# Redesigning a nanobody against plastocyanin

The target was a plastocyanin from Actinomycetes, a member of a family of small copper proteins that carry electrons. The sequence used may be one domain of the full protein.

Target sequence: MSTQHTVLIRNFAFVPNDLVINAGDSVAWTNQDSITHTATSDASPPVWDTGDILPGRTSSPITFQTLGTFPYHCRIHPDMRAGLMVIVSGG

Starting nanobody (VHH): QVQLVESGGGLVQAEGSLRLSCLVSGDFANVFKAGWYRQAPGKQREFVARIGLFGSTEYADSVRGRFTISKDNSKKTLYLQMGSLQPEDTAVYYCRLISLRVYWGQGTQVTVSS

The two are predicted to dock like this:
Amino acid sequence: MSTQHTVLIRNFAFVPNDLVINAGDSVAWTNQDSITHTATSDASPPVWDTGDILPGRTSSPITFQTLGTFPYHCRIHPDMRAGLMVIVSGG
Amino acid sequence: QVQLVESGGGLVQAEGSLRLSCLVSGDFANVFKAGWYRQAPGKQREFVARIGLFGSTEYADSVRGRFTISKDNSKKTLYLQMGSLQPEDTAVYYCRLISLRVYWGQGTQVTVSS
């Protein structure tokens, strides 16, 4: 059974900034700031990107299958950084 | 494969100090979350301290101000500096690491005598 997780964006930060999920889970980002943000993978080119998340809006969920730690940031505010950890189910 | 080896436990008098180490061996990224848990006889394993992916720390109320968690990514080592130790801190202390899966160490005994 897969789980959908939520990361909050507030005060120009991702909360939590180091979310752990099981492979197969999904994540959606909810923007609680009054300015637009994104969650964009650090890879070149980005492997995933929520696109713009307007104030008060929640992104479409993204499902993560590949194990690892995936750094990401807000494209608009590059100093807003976080990591997503995708681990083996039940671990 | 990843292995965790705790060290630094032992017998100490109340108000004393100990430094626990958890050496991480094996292939993994230098970026990880980690923590310490403890289990006293007849009790459930409980959270002690954790350090996040970016270095933020969190402590159980019972140890805040007395214990300090840290990590050295280049040495692949997690530390727990324990000060002002009390008999109720007596337990087996386990390190826990999250990378591609959750790993636990074997535990190291800390005994605080009055």

The site lay mostly on the target's strands, at D18, V20, G68, T69, A82, G83, M85 and I87, with N17, L67 and V88 in loops. It offered a largely nonpolar surface beside an amide and a carboxylate. Numbering is sequential along each chain and follows no antibody scheme.

In the starting binder, K33 in CDR1, the first of the three binding loops, formed a salt bridge with target D18. L53 and F54 in CDR2 lay over target G83 and its neighbours, while I98, L100 and V102 in CDR3 met the target's C-terminal stretch.

Every structure and binding outcome here was computed, and none was measured. A script chose the substitutions, and each candidate was built from and compared with the best design so far, called the reference.

1. With A29P/K33I/S56Q, affinity for the target was predicted to increase. Binder I33 gave up the lysine's salt bridge and hydrogen bond to target D18 but still rested against D18 and M85. Binder R50 took over the salt bridge, and Q56 added hydrogen bonds to target N17 and D18, while P29 made no steady contact. The new polar network may explain the gain, although no substitution was tested separately. This candidate became the reference.

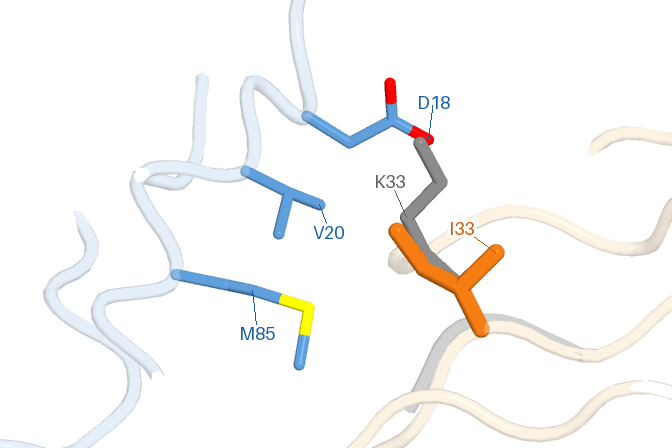
K33I beside target D18, V20 and M85, with the old side chain gray, the new one orange and target residues blue. Here and below, any dashes link polar atoms that lie close in one sampled model; the description keeps to bonds found in a majority of the models.

2. Taken as a whole, I33F/R50Y/I98M was expected to bind far less tightly than the reference. No reliable pose emerged, so its contacts were unknown. Tyrosine could not supply the charge that R50 had offered target D18, and replacing both isoleucines may have spoiled the fit around target M85.

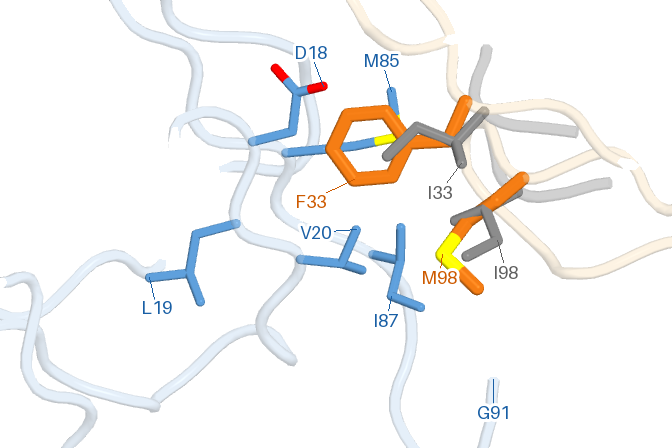
I33F and I98M near target D18, V20, M85 and I87.

3. What E58D/V102I produced was tighter predicted binding. In CDR3, V102 had only grazed target I87, whereas I102 settled against both I87 and G91. Binder position 58 made no steady contact with either side chain. Extra nonpolar reach at 102 was the more visible explanation, though it was not isolated. Both substitutions entered the reference.

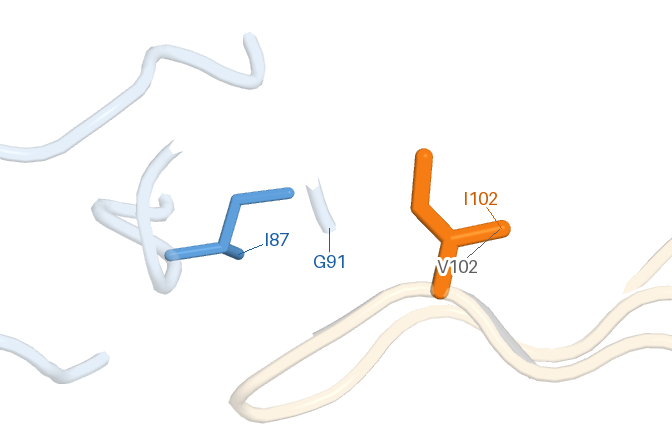
V102I beside target I87 and G91.

4. Here's what F54W/S99T/L100S did to this binder: it sharply lowered modelled affinity. In the reference, F54 lay against target N17, A82 and G83, L100 met target L67, and S99 brushed target M85 and I87. The candidate could not be placed with confidence. Tryptophan may have been too bulky, and serine too small and polar to replace leucine.

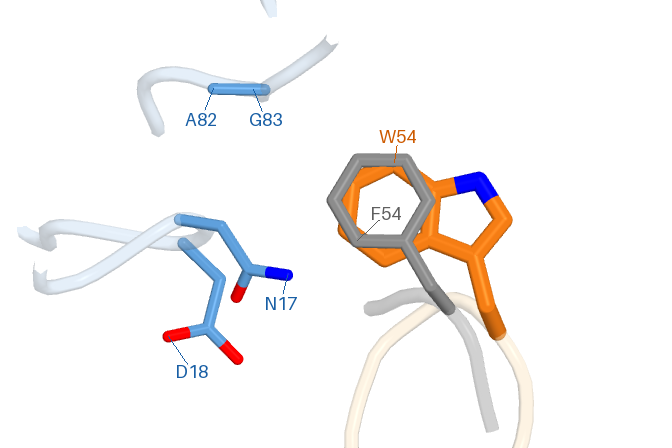
F54W, laid onto the reference pose, near target N17, D18, A82 and G83.

5. With R50I/G52P/L100G, affinity was predicted to fall steeply. Binder I50 lost the salt bridge to target D18, and G100 kept its backbone hydrogen bond to target V88 but had no side chain for L67. P52 pressed against D18 while nearby contacts shifted: binder F54 left target N17, reached P71 and gained a backbone hydrogen bond to D18. These gains apparently could not offset the lost charge pairing and packing.

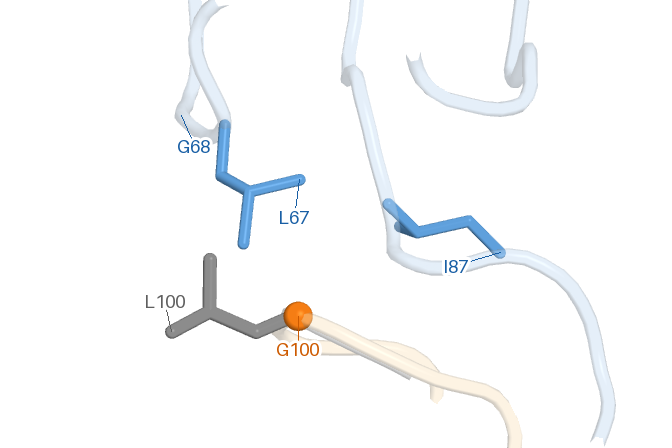
L100G near target L67, G68 and I87.

6. Taken together, V31D/S99A gave a candidate expected to bind about as tightly as the reference. In CDR1, D31 rested on target T69 just as valine had, and in CDR3, A99 only skimmed target M85 and I87, like the serine before it. Unchanged contacts fitted the unchanged outcome, and neither substitution was kept.

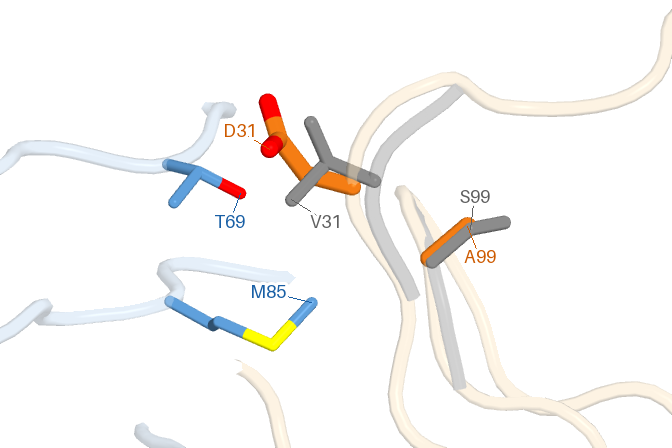
V31D and S99A with target T69 and M85.

7. What L53I/F54T produced was much weaker predicted binding, with no dependable pose. Binder L53 had covered target D18, T69, G83 and M85 and hydrogen-bonded to D18 through its backbone, with the F54 ring alongside. Both replacements branch close to the backbone, and threonine offers far less surface than a ring, so this part of CDR2 probably no longer matched the site.

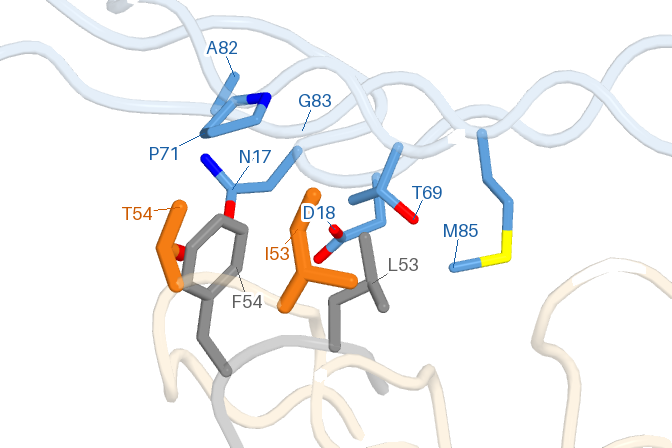
L53I and F54T among target N17, D18, T69, A82, G83 and M85.

8. Here's what G52I/L53F/L100A did: it greatly reduced computed affinity and left the pose uncertain. Binder G52 had sat just within reach of target D18, so adding a side chain there while enlarging L53 may have crowded CDR2. In CDR3, alanine would also offer target L67 much less than leucine had.

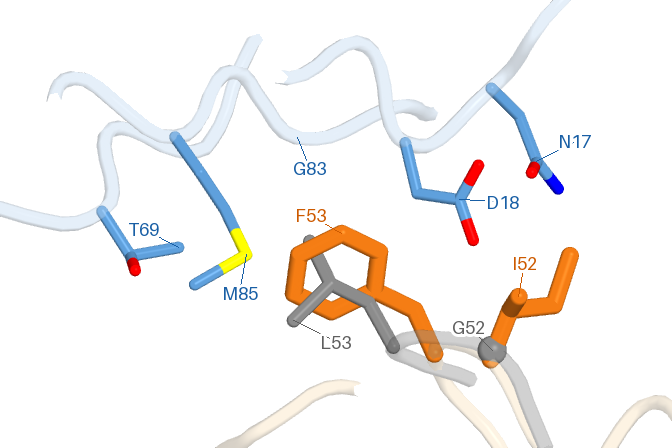
L53F and G52I, laid onto the reference pose, near target D18, T69, G83 and M85.

9. With F28Y/V31D/S99A, affinity was predicted to stay about level. This was candidate 6 plus a hydroxyl at binder position 28, where neither ring made steady target contact. D31 again met target T69, and A99 remained at the fringe of the interface. The reference stayed as it was.

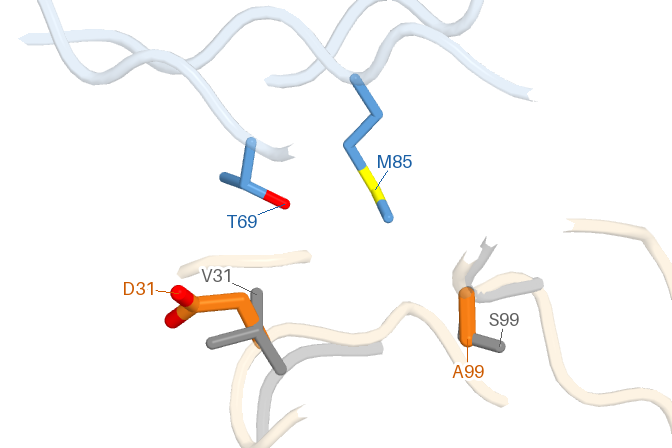
V31D and S99A beside target T69 and M85.

10. As a set, F54M/S99G/I102V was expected to bind far more weakly than the reference. Binder M54 kept only target A82 of the ring's three partners, and V102 merely grazed target I87 and G91. G99 stayed marginal, but neighbouring L100 lost target L67, perhaps because glycine loosened the loop. Packing thinned in both CDR2 and CDR3, so no single substitution could take the blame.

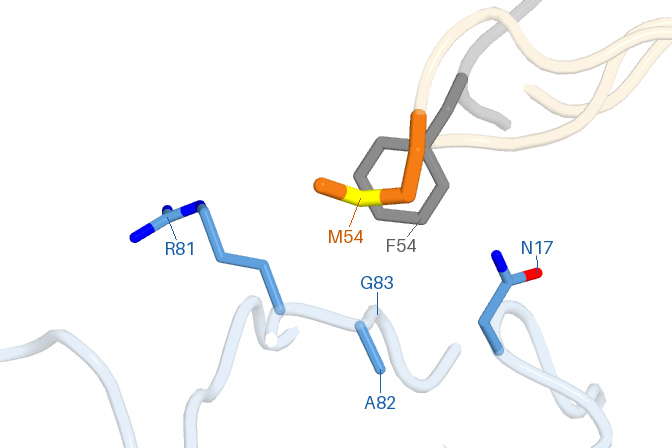
F54M near target N17, R81, A82 and G83.

11. What L53R/Q56Y/I98M produced was a large loss of predicted binding, and no trustworthy pose. Arginine brought a charge to the binder position that had nestled against target G83 and M85. Tyrosine removed the amide that had bonded to target N17 and D18, and methionine changed the shape facing target V20, M85 and I87. Any of these could have contributed.

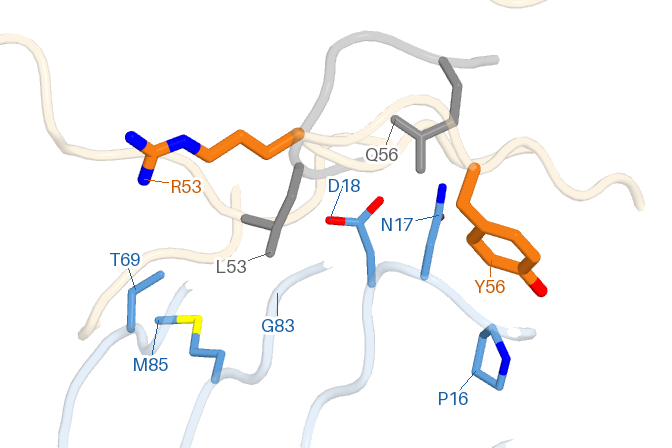
L53R and Q56Y near target N17, D18, T69, G83 and M85.

12. Here's what F54E/I98A did to the binder: it cut modelled affinity severely. The pose was too uncertain to read, but both substitutions removed nonpolar surface. Glutamate replaced the ring over target A82 and G83, possibly bringing a like charge near D18, and alanine was probably too short to span target V20, M85 and I87.

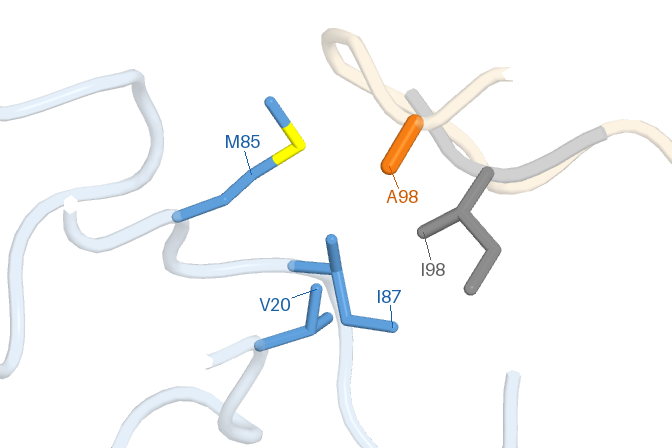
I98A facing target V20, M85 and I87.

13. With A34I/Q56N, affinity was predicted to decrease. Binder Q56 had hydrogen-bonded to target N17 and D18, but asparagine, one methylene shorter, scarcely reached N17. The backbone bond from binder L53 to D18 also disappeared. This suggested that the amide's reach mattered, although I34, which made no steady target contact, could have acted indirectly.

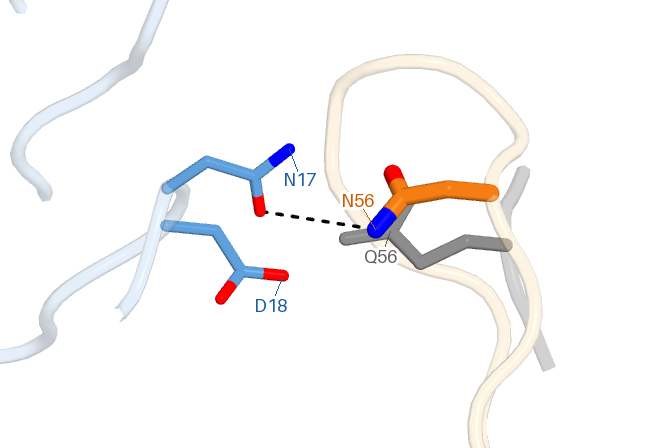
Q56N beside target N17 and D18.

14. Taken as a whole, R50Y/I98V/R101L was expected to bind much less tightly, and its placement was unresolved. As in candidates 2 and 5, the binder lost the arginine that paired with target D18. It also had a shorter side chain facing target V20 and I87, and lacked R101, which had leaned on target V88. The missing salt bridge was a recurring suspect, though never the only one.

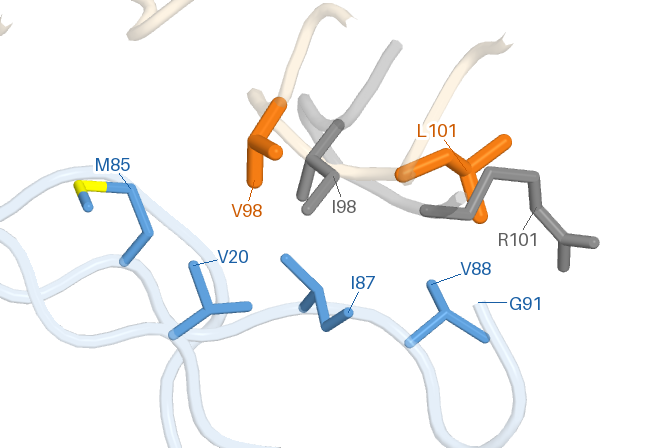
I98V and R101L near target V20, M85, I87 and V88.

15. What F28Y/V31D/T57L produced was stronger predicted binding. The contacts did not explain it: binder D31 touched target T69 as valine had, and neither Y28 nor L57 in CDR2 touched the target steadily. F28Y/V31D had been neutral alongside S99A in candidate 9, which hinted at an indirect role for T57L without isolating it. All three substitutions passed into the reference.

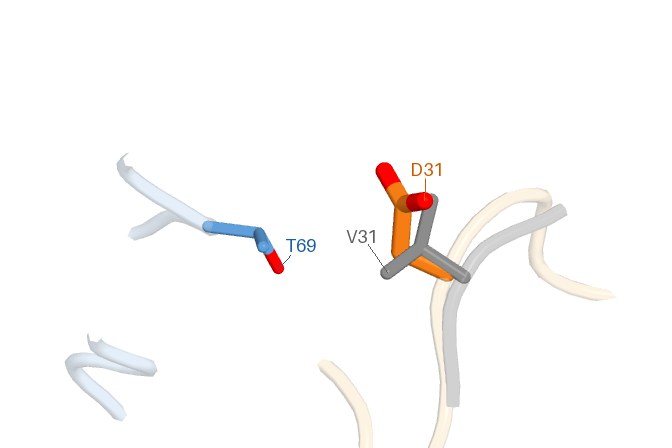
V31D beside target T69.

16. Here's what L53I/L100T did: it lowered computed affinity by a wide margin. Yet both binder residues kept their target partners and backbone hydrogen bonds. Elsewhere, binder F54 traded target N17 for R81, and I98 picked up target M85. The contacts explained little of so large a loss, though side chains that branch near the backbone may have fitted the same surfaces less snugly than leucine.

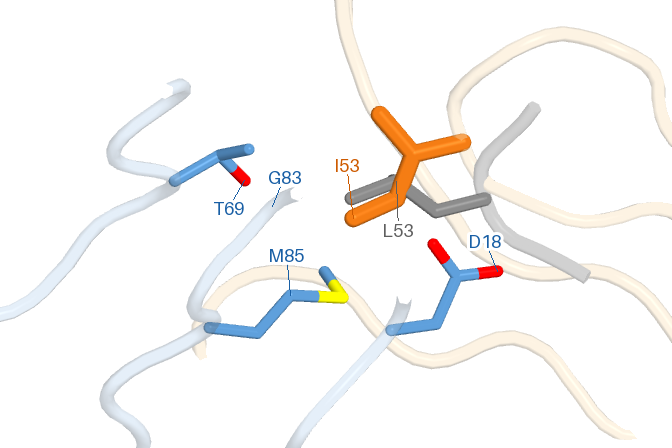
L53I among target D18, T69, G83 and M85.

17. With F54L/L100F, affinity was predicted to drop markedly. Binder L54 touched target R81 and A82 but lost N17 and G83. F100 kept target L67 and the backbone bond to V88 while adding G68, and binder I98 gained target M85. Added contacts did not ensure a better fit: leucine may have been a poor substitute for a flat ring at 54, or phenylalanine too bulky at 100.

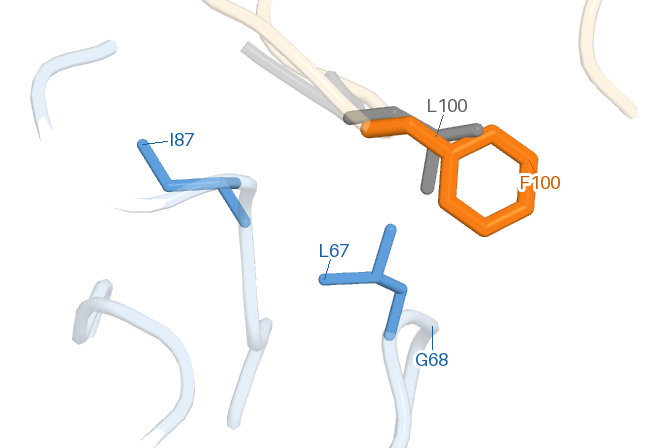
L100F near target L67, G68 and I87.

The best design was candidate 15, which carried F28Y/A29P/V31D/K33I/S56Q/T57L/E58D/V102I. It was predicted to bind far better than the starting nanobody, and its interface was modelled with confidence.

Final sequence: QVQLVESGGGLVQAEGSLRLSCLVSGDYPNDFIAGWYRQAPGKQREFVARIGLFGQLDYADSVRGRFTISKDNSKKTLYLQMGSLQPEDTAVYYCRLISLRIYWGQGTQVTVSS

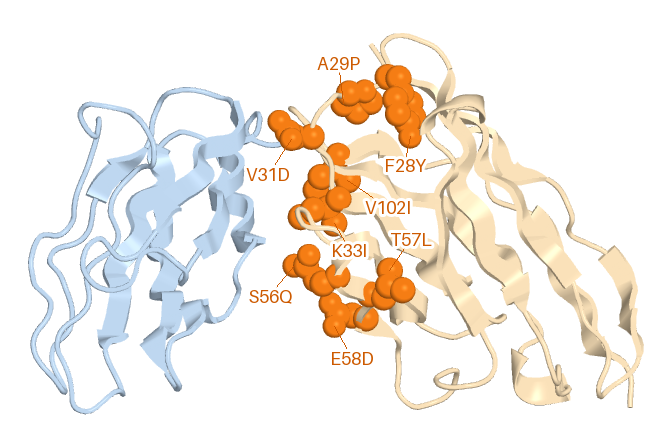
The whole final complex, with the target pale blue, the binder pale orange and side chains that differ from the start as orange spheres.

The predictions favored a binder that surrounded target N17 and D18 with polar partners. R50 supplied a positive charge, Q56 an amide long enough to reach both residues, and the L53 backbone a further hydrogen bond. With these in place, binder position 33 could be a nonpolar isoleucine against target D18 and M85.

Across the rest of the site, they favored nonpolar side chains of particular shapes. In CDR2 that meant leucine at 53 against target T69, G83 and M85, and phenylalanine at 54 over target N17, A82 and G83. In CDR3 it meant isoleucine at 98 for target V20 and I87, isoleucine at 102 for I87, and leucine at 100 for target L67, with its backbone bonded to V88.

Binder positions 28, 31 and 99 tolerated some change. By contrast, every candidate that replaced R50, L53, F54, I98 or L100 was predicted to bind far worse, although each carried several substitutions. The predictions therefore argued against removing the charge at 50, shortening the amide at 56, or adding polarity, bulk or gaps to the central packing, where even swaps that looked conservative deserved caution.